Interviewer: What is the target?

Designer: It is an 82-residue protein from a Dependentiae bacterium, containing the N-terminal domain of an ATP synthase F1 delta/epsilon subunit. Nothing here has been made or tested, so all structures and binding effects are predictions.

Interviewer: The target sequence is: MKLIISTPSSYRELSVAWLEFNAPTGNYVIQQGHAPMIMTLVPNQKLIFRLKSGKEESILIRQGMVTIGREETTAIITEQEA

The starting binder, an 88-residue helical miniprotein, is: MTLEEFKNDLNELAKEIKAESEASGDDDYQASESYLEEIAKELNRIIAEVRKELSKEEQAEFYEFAIDIFEELYENGYLSPSDEFLNQ

Predicted structure:
Amino acid sequence: MKLIISTPSSYRELSVAWLEFNAPTGNYVIQQGHAPMIMTLVPNQKLIFRLKSGKEESILIRQGMVTIGREETTAIITEQEA
Amino acid sequence: MTLEEFKNDLNELAKEIKAESEASGDDDYQASESYLEEIAKELNRIIAEVRKELSKEEQAEFYEFAIDIFEELYENGYLSPSDEFLNQ
Repeated sequence: MKLIISTPSSYRELSVAWLEFNAPTGNYVIQQGHAPMIMTLVPNQKLIFRLKSGKEESILIRQGMVTIGREETTAIITEQEA
Repeated sequence: MTLEEFKNDLNELAKEIKAESEASGDDDYQASESYLEEIAKELNRIIAEVRKELSKEEQAEFYEFAIDIFEELYENGYLSPSDEFLNQ
């Protein structure tokens, strides 16, 4: 699954096995083939993803949103720390 | 374009989402999913332009503005997702 992590200071295009985040409606785990959705992220919780290499990464969210499309998923995140 | 012009473009997108979502709430099963994908593409296009044309400080302000707008749309139900993948 193609994941884009977009912040004012950085832009990463990644290949991930899954993406996990918290929205007001609950916790979500997104994999390839997920239906289109647009959700905002709950503050002070983590965006977590597993790279195809097997490495897991997490980002603490102050403010963000996720757009899920059929071809790619984009996390749009405000600047957290310089 | 300026930061204020980008903000105005995004406000126009938000107005369209609100109007379309309210109109589609009566009978739009598939338009909702297709429309959500269309919205994502338009937002990503605007973000790409912002990243090319604005300073880092202006980009940070725009990201906060954009997320604030989408939080409001989400809270008011204008971005409600389809339930088709929840059925198992």

Where do they meet?

Designer: Mostly on the target's strands, where I38, M39, M65 and I76 offer nonpolar surface. Its loops add P8, P36 and the polar Q63 and R70. The binder's second and third helices make most of the contacts.

Interviewer: The first design changes the binder with L36F, E64R, E71F and E84D. What do those positions touch?

Designer: L36 rests on the target's P36 and I38, and E71 on its T40. E64 and E84 make little contact. The design is predicted to bind worse. F36 adds the target's M37, but binder A40 loses target T67. The bulkier ring may shift the second helix, though any of the four substitutions could be responsible.

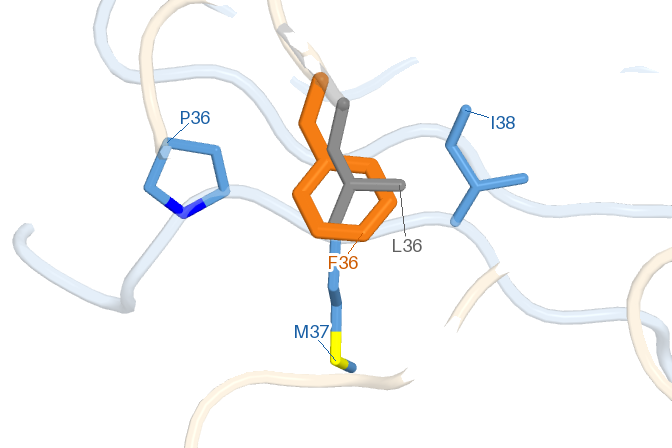
L36F beside target P36, M37 and I38, with the old side chain gray, the new one orange and target residues blue. These views use one predicted model apiece and draw its polar contacts as dashes; the description keeps to bonds found in a majority of the models.

Interviewer: What about E37A with L79I?

Designer: E37 lies against the target's P36 and R70, and L79, in a loop, against its I38. By the model, this pair is less likely to bind. Both new residues keep those partners, but binder L36, A40 and Y63 each lose a contact. Removing a negative charge beside the target's arginine may contribute.

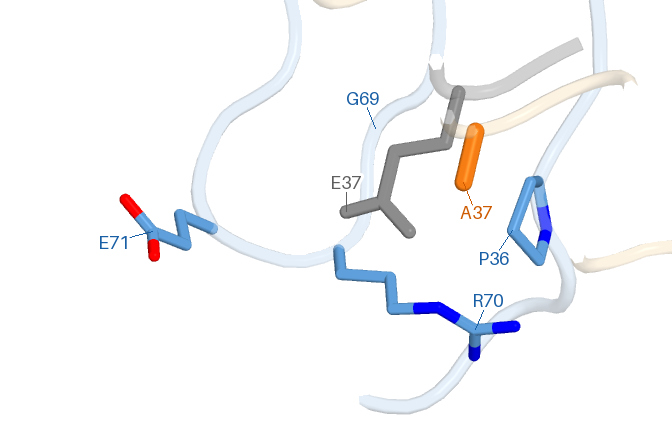
E37A with target P36, G69, R70 and E71.

Interviewer: And R51Q with F70I?

Designer: R51 hydrogen-bonds to the backbone of target T7 and leans on target Y11. F70 covers the target's I38 and M65. Predicted binding is far worse. Q51 still meets Y11, but the backbone bond is gone, perhaps because glutamine is too short. Binder I70 keeps its partners and adds target T40, so I suspect R51Q more, without being able to separate the two.

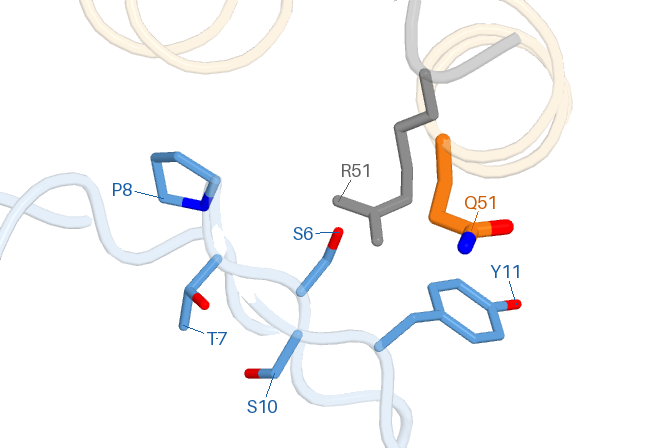
R51Q with target S6, T7, P8, S10 and Y11.

Interviewer: How about D26E, L43I, A60E and F70M?

Designer: D26 has no steady contact. L43 sits on the target's M65 and I76, A60 on its P8, and F70 on its I38 and M65. The prediction is about the same, so the starting design remains the current lead. Binder I43 and M70 keep only M65, while E60 stays on P8. Binder I47 picks up target I76, which may compensate.

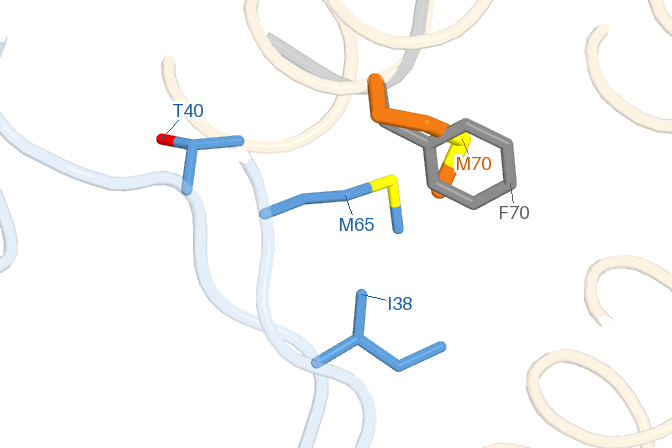
F70M with target I38, T40 and M65.

Interviewer: What happens with E33P, A40G, K56E and Y74L?

Designer: E33 forms a salt bridge with target R70, A40 touches target T67, and K56 grazes target P8. Y74 lies on the target's P24, T25 and M39, hydrogen-bonding to T25. This design is predicted to bind better and becomes the current lead, with all four substitutions carried forward.

P33 now rests on target P36, and binder E37 takes over the salt bridge. G40 makes little contact, E56 meets the target's P8 and S9, and L74 settles on its I38, M39 and T40. Leucine suits that largely nonpolar patch, but the gain belongs to the group.

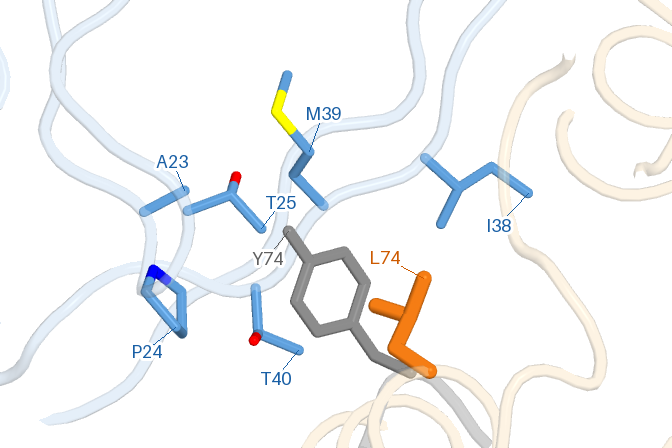
Y74L with target P24, T25, I38, M39 and T40.

Interviewer: From there, what do I47L, E56N, I67L and D68N do?

Designer: I47 touches target I76, and E56 the target's P8 and S9. I67 lies along target Q63 through M65, and D68 hydrogen-bonds to Q63. The design is about as likely to bind as the current lead, which stays. N56 loosens, but L47, L67 and N68 keep their partners, and L67 adds target T78. Asparagine can hydrogen-bond without aspartate's charge. Binder R51 loses its bonds to the target backbone here, so that loss is not always costly.

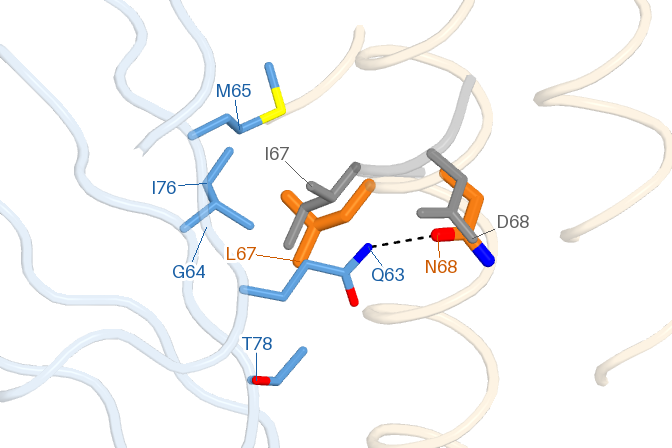
I67L and D68N with target Q63, G64, M65, I76 and T78.

Interviewer: Take R51Y, A60D, E64D and E71S.

Designer: In the current lead, R51 bonds to the backbone of target T7 and S10. A60 touches target P8, E64 touches target Q63, and E71 skims target T40. The model makes this one less likely to bind. Y51 keeps only target Y11, and binder D68 loses its bond to Q63. D60 and D64 form salt bridges with target R62, and D64 bonds to Q63, but these apparently fail to offset the losses.

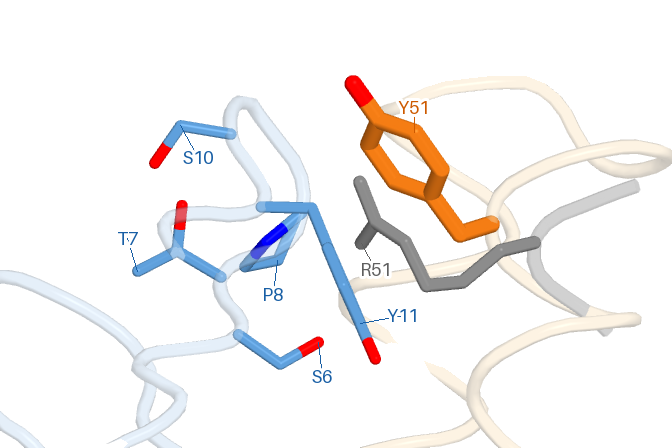
R51Y with target S6, T7, P8, S10 and Y11.

Interviewer: What of A60G and Q88H?

Designer: A60 sits on target P8, while the terminal Q88 brushes the target's H34 and A35. Predicted binding is essentially unchanged, and neither is kept. G60 hardly reaches P8, and H88 has no steady partner, suggesting that both original contacts are minor.

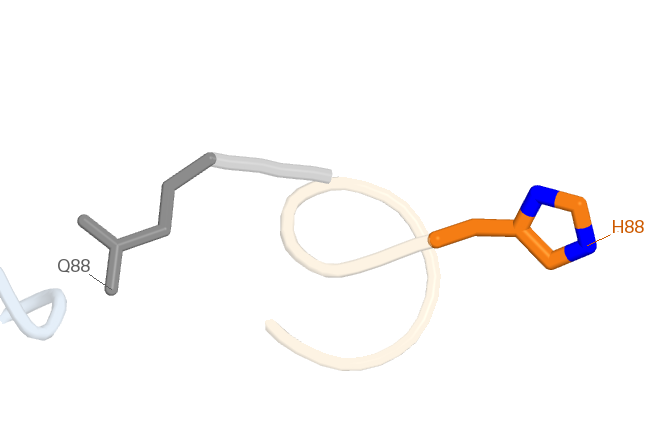
Q88H, with the old binder laid onto the new pose and no target residue close enough to be drawn.

Interviewer: And I39V with F85A?

Designer: I39 contacts target I38, and F85, in the fourth helix, contacts target M37. The pair is more likely to bind, by the model, and both enter the current lead. V39 keeps I38, while A85 only grazes target A35. Binder I67, P81 and Q88 gain the target's I76, M39 and A35, respectively. Smaller side chains may let their neighbors settle closer, though neither substitution appears alone.

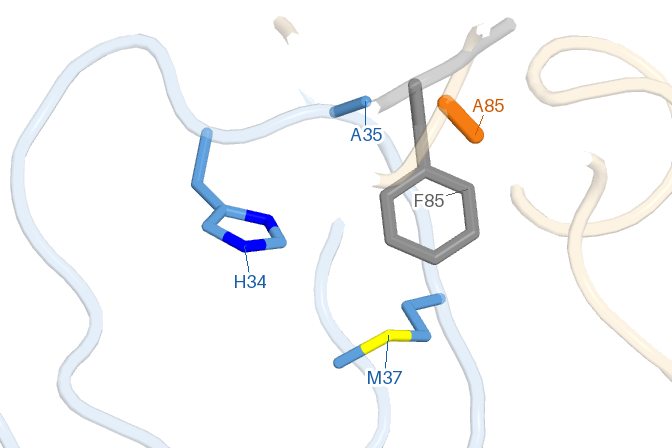
F85A with target H34, A35 and M37.

Interviewer: What about L36M, E37W, E64K and L74M?

Designer: L36 touches target P36. E37 lies on the target's P36, G69 and R70, holding R70 by a salt bridge and a backbone hydrogen bond. E64 makes little contact, and L74 covers target I38 through T40. The prediction stays level, so the current lead stands. W37 gives up both polar bonds but covers the same residues, and its broad ring may make up the difference. M36 moves onto the target's M37 and I38, and M74 loses T40.

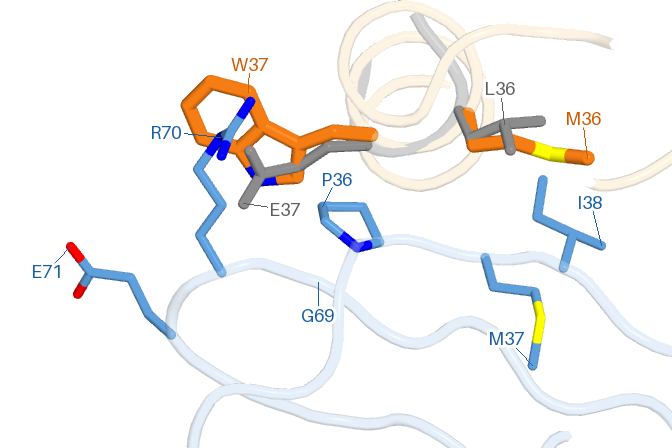
E37W and L36M with target P36, M37, I38, G69 and R70.

Interviewer: How do P33R and A85K fare?

Designer: P33 rests on target P36, and A85 skims target A35. Together the substitutions are predicted to bind worse. R33 touches both of those residues, K85 finds no steady partner, and the gains at binder P81 and Q88 disappear. A positive charge near target R70 may be unfavorable, or lysine may disturb the binder's tail.

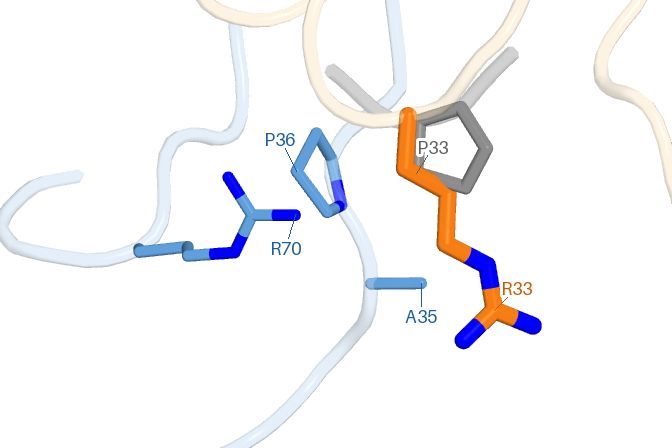
P33R with target A35, P36 and R70.

Interviewer: Consider E56D with L86V.

Designer: E56 touches the target's P8 and S9, close to the like charge of its E79. L86 touches target Y28. The model sees no real difference, and neither is carried forward. Both shorter side chains nearly lose contact. D56 also escapes the nearby negative charge, which might balance its lost packing.

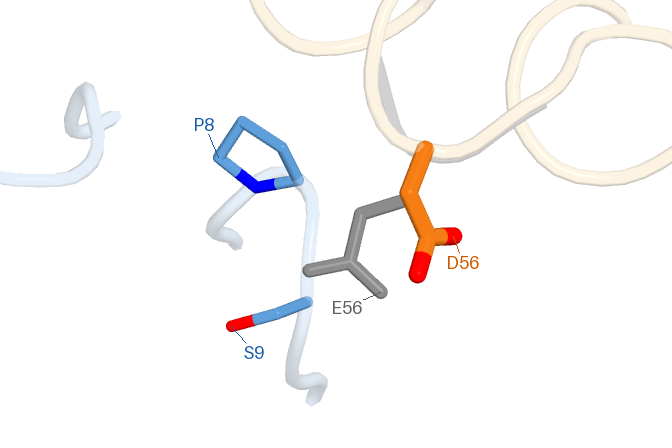
E56D with target P8 and S9.

Interviewer: And S34E with L74F?

Designer: S34 hydrogen-bonds to target R70, and L74 covers target I38 through T40. Binding is predicted to be much the same, leaving the current lead in place. F74 trades I38 for the target's P24 and T25, much like the original tyrosine, so a ring seems acceptable here. E34 hardly reaches R70, and binder E37 loses its salt bridge. An extra acid does not guarantee an extra ion pair.

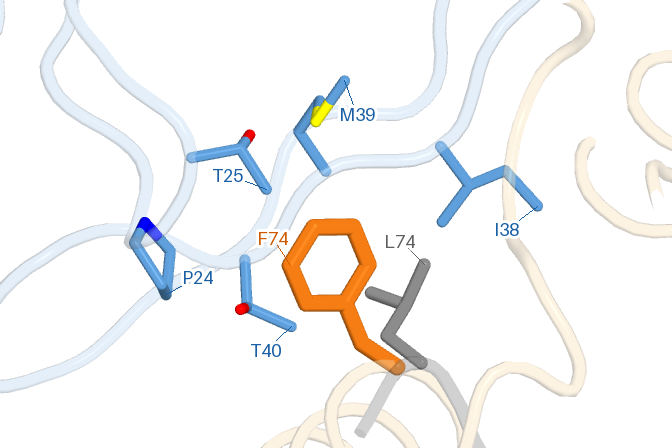
L74F with target P24, T25, I38, M39 and T40.

Interviewer: What if L74F comes with E37D, Y63R and E71Q?

Designer: L74 starts on the same patch, E37 holds target R70, and E71 brushes target T40. Y63 spans the target's S6, T7, P8 and I76, hydrogen-bonding to S6. This combination is less likely to bind, by the model. D37 keeps its bonds to R70, Q71 touches T40, and F74 sits as it did with S34E. R63 bonds to S6 and the T7 backbone, while binder R51 loses its own bond to T7. Losing the tyrosine's flat ring is a plausible cause, but not an isolated one.

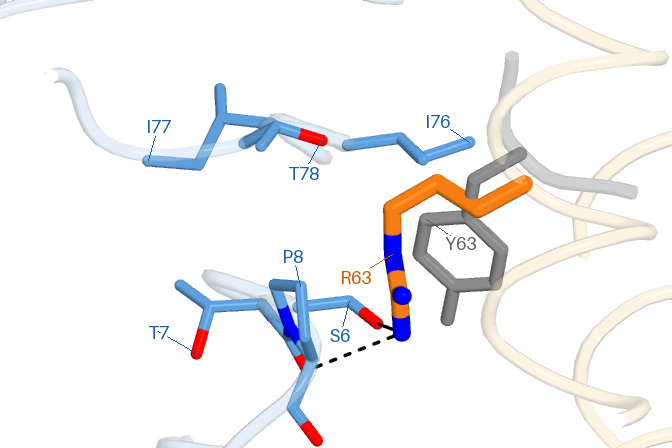
Y63R with target S6, T7, P8 and I76.

Interviewer: What do F65M and F70M do?

Designer: F65 has no steady target contact, and F70 covers the target's I38 and M65. Predicted binding holds about even, and neither is kept. As before, binder M70 retains only target M65, suggesting that a flexible nonpolar chain can stand in for the ring.

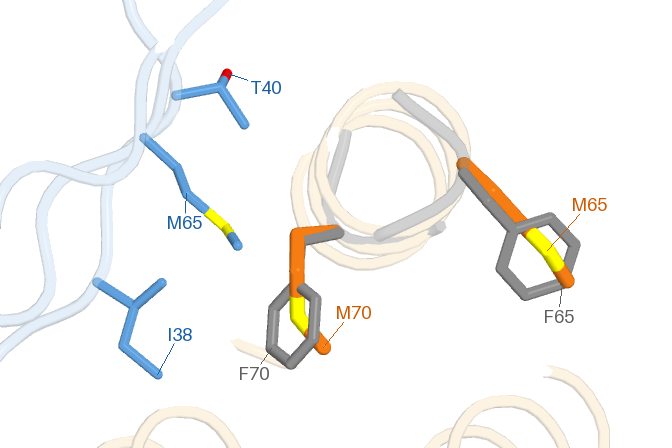
F70M and F65M with target I38, T40 and M65.

Interviewer: And L36V, A60I, F70W and L86V?

Designer: In that order, the old residues touch the target's P36, its P8, its I38 and M65, and its Y28. The design is about as likely to bind as the current lead. V36 adds target M37 and I38, I60 and W70 keep their partners, and V86 loosens. Binder N44 loses hydrogen bonds to the target's T67 and T74, so gains and losses may cancel.

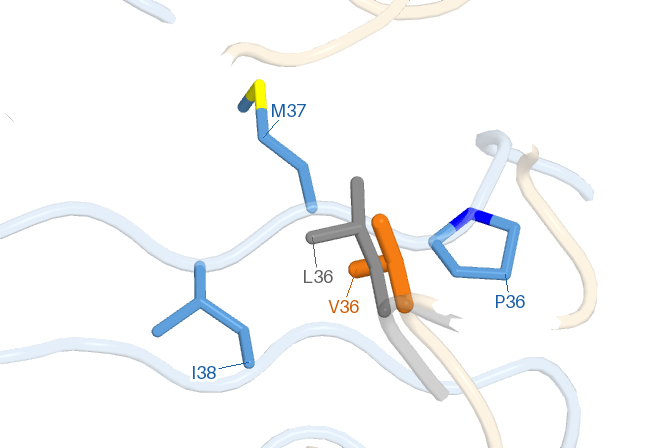
L36V with target P36, M37 and I38.

Interviewer: Which design is best overall?

Designer: The one carrying E33P, I39V, A40G, K56E, Y74L and F85A. It is predicted to bind better than the start, with a confidently modelled interface.

Its sequence is: MTLEEFKNDLNELAKEIKAESEASGDDDYQASPSYLEEVGKELNRIIAEVRKELSEEEQAEFYEFAIDIFEELLENGYLSPSDEALNQ

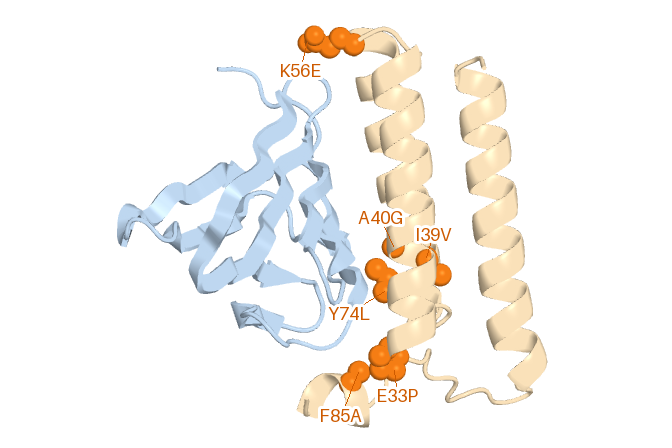
The whole final complex, with the target pale blue, the binder pale orange and side chains that differ from the start as orange spheres.

Interviewer: So what does this target want from a binder?

Designer: The predictions favor nonpolar side chains at binder positions 39, 43, 67, 70 and 74, over the target's I38, M39, M65 and I76, with some freedom in shape. At the target's S6 to Y11 stretch, they favor binder Y63 and R51, which combine packing with hydrogen bonds. Binder E37 suits target R70, although tryptophan is tolerated, and a hydrogen-bonding residue at binder 68 suits target Q63. Compact residues at binder 33, 39, 40 and 85 accompany the gains.

They argue against replacing R51 or Y63, stripping 37 to alanine, putting phenylalanine at 36, or placing positive charges at 33 and 85 together. Each of those substitutions comes with others, so these cautions remain inferences.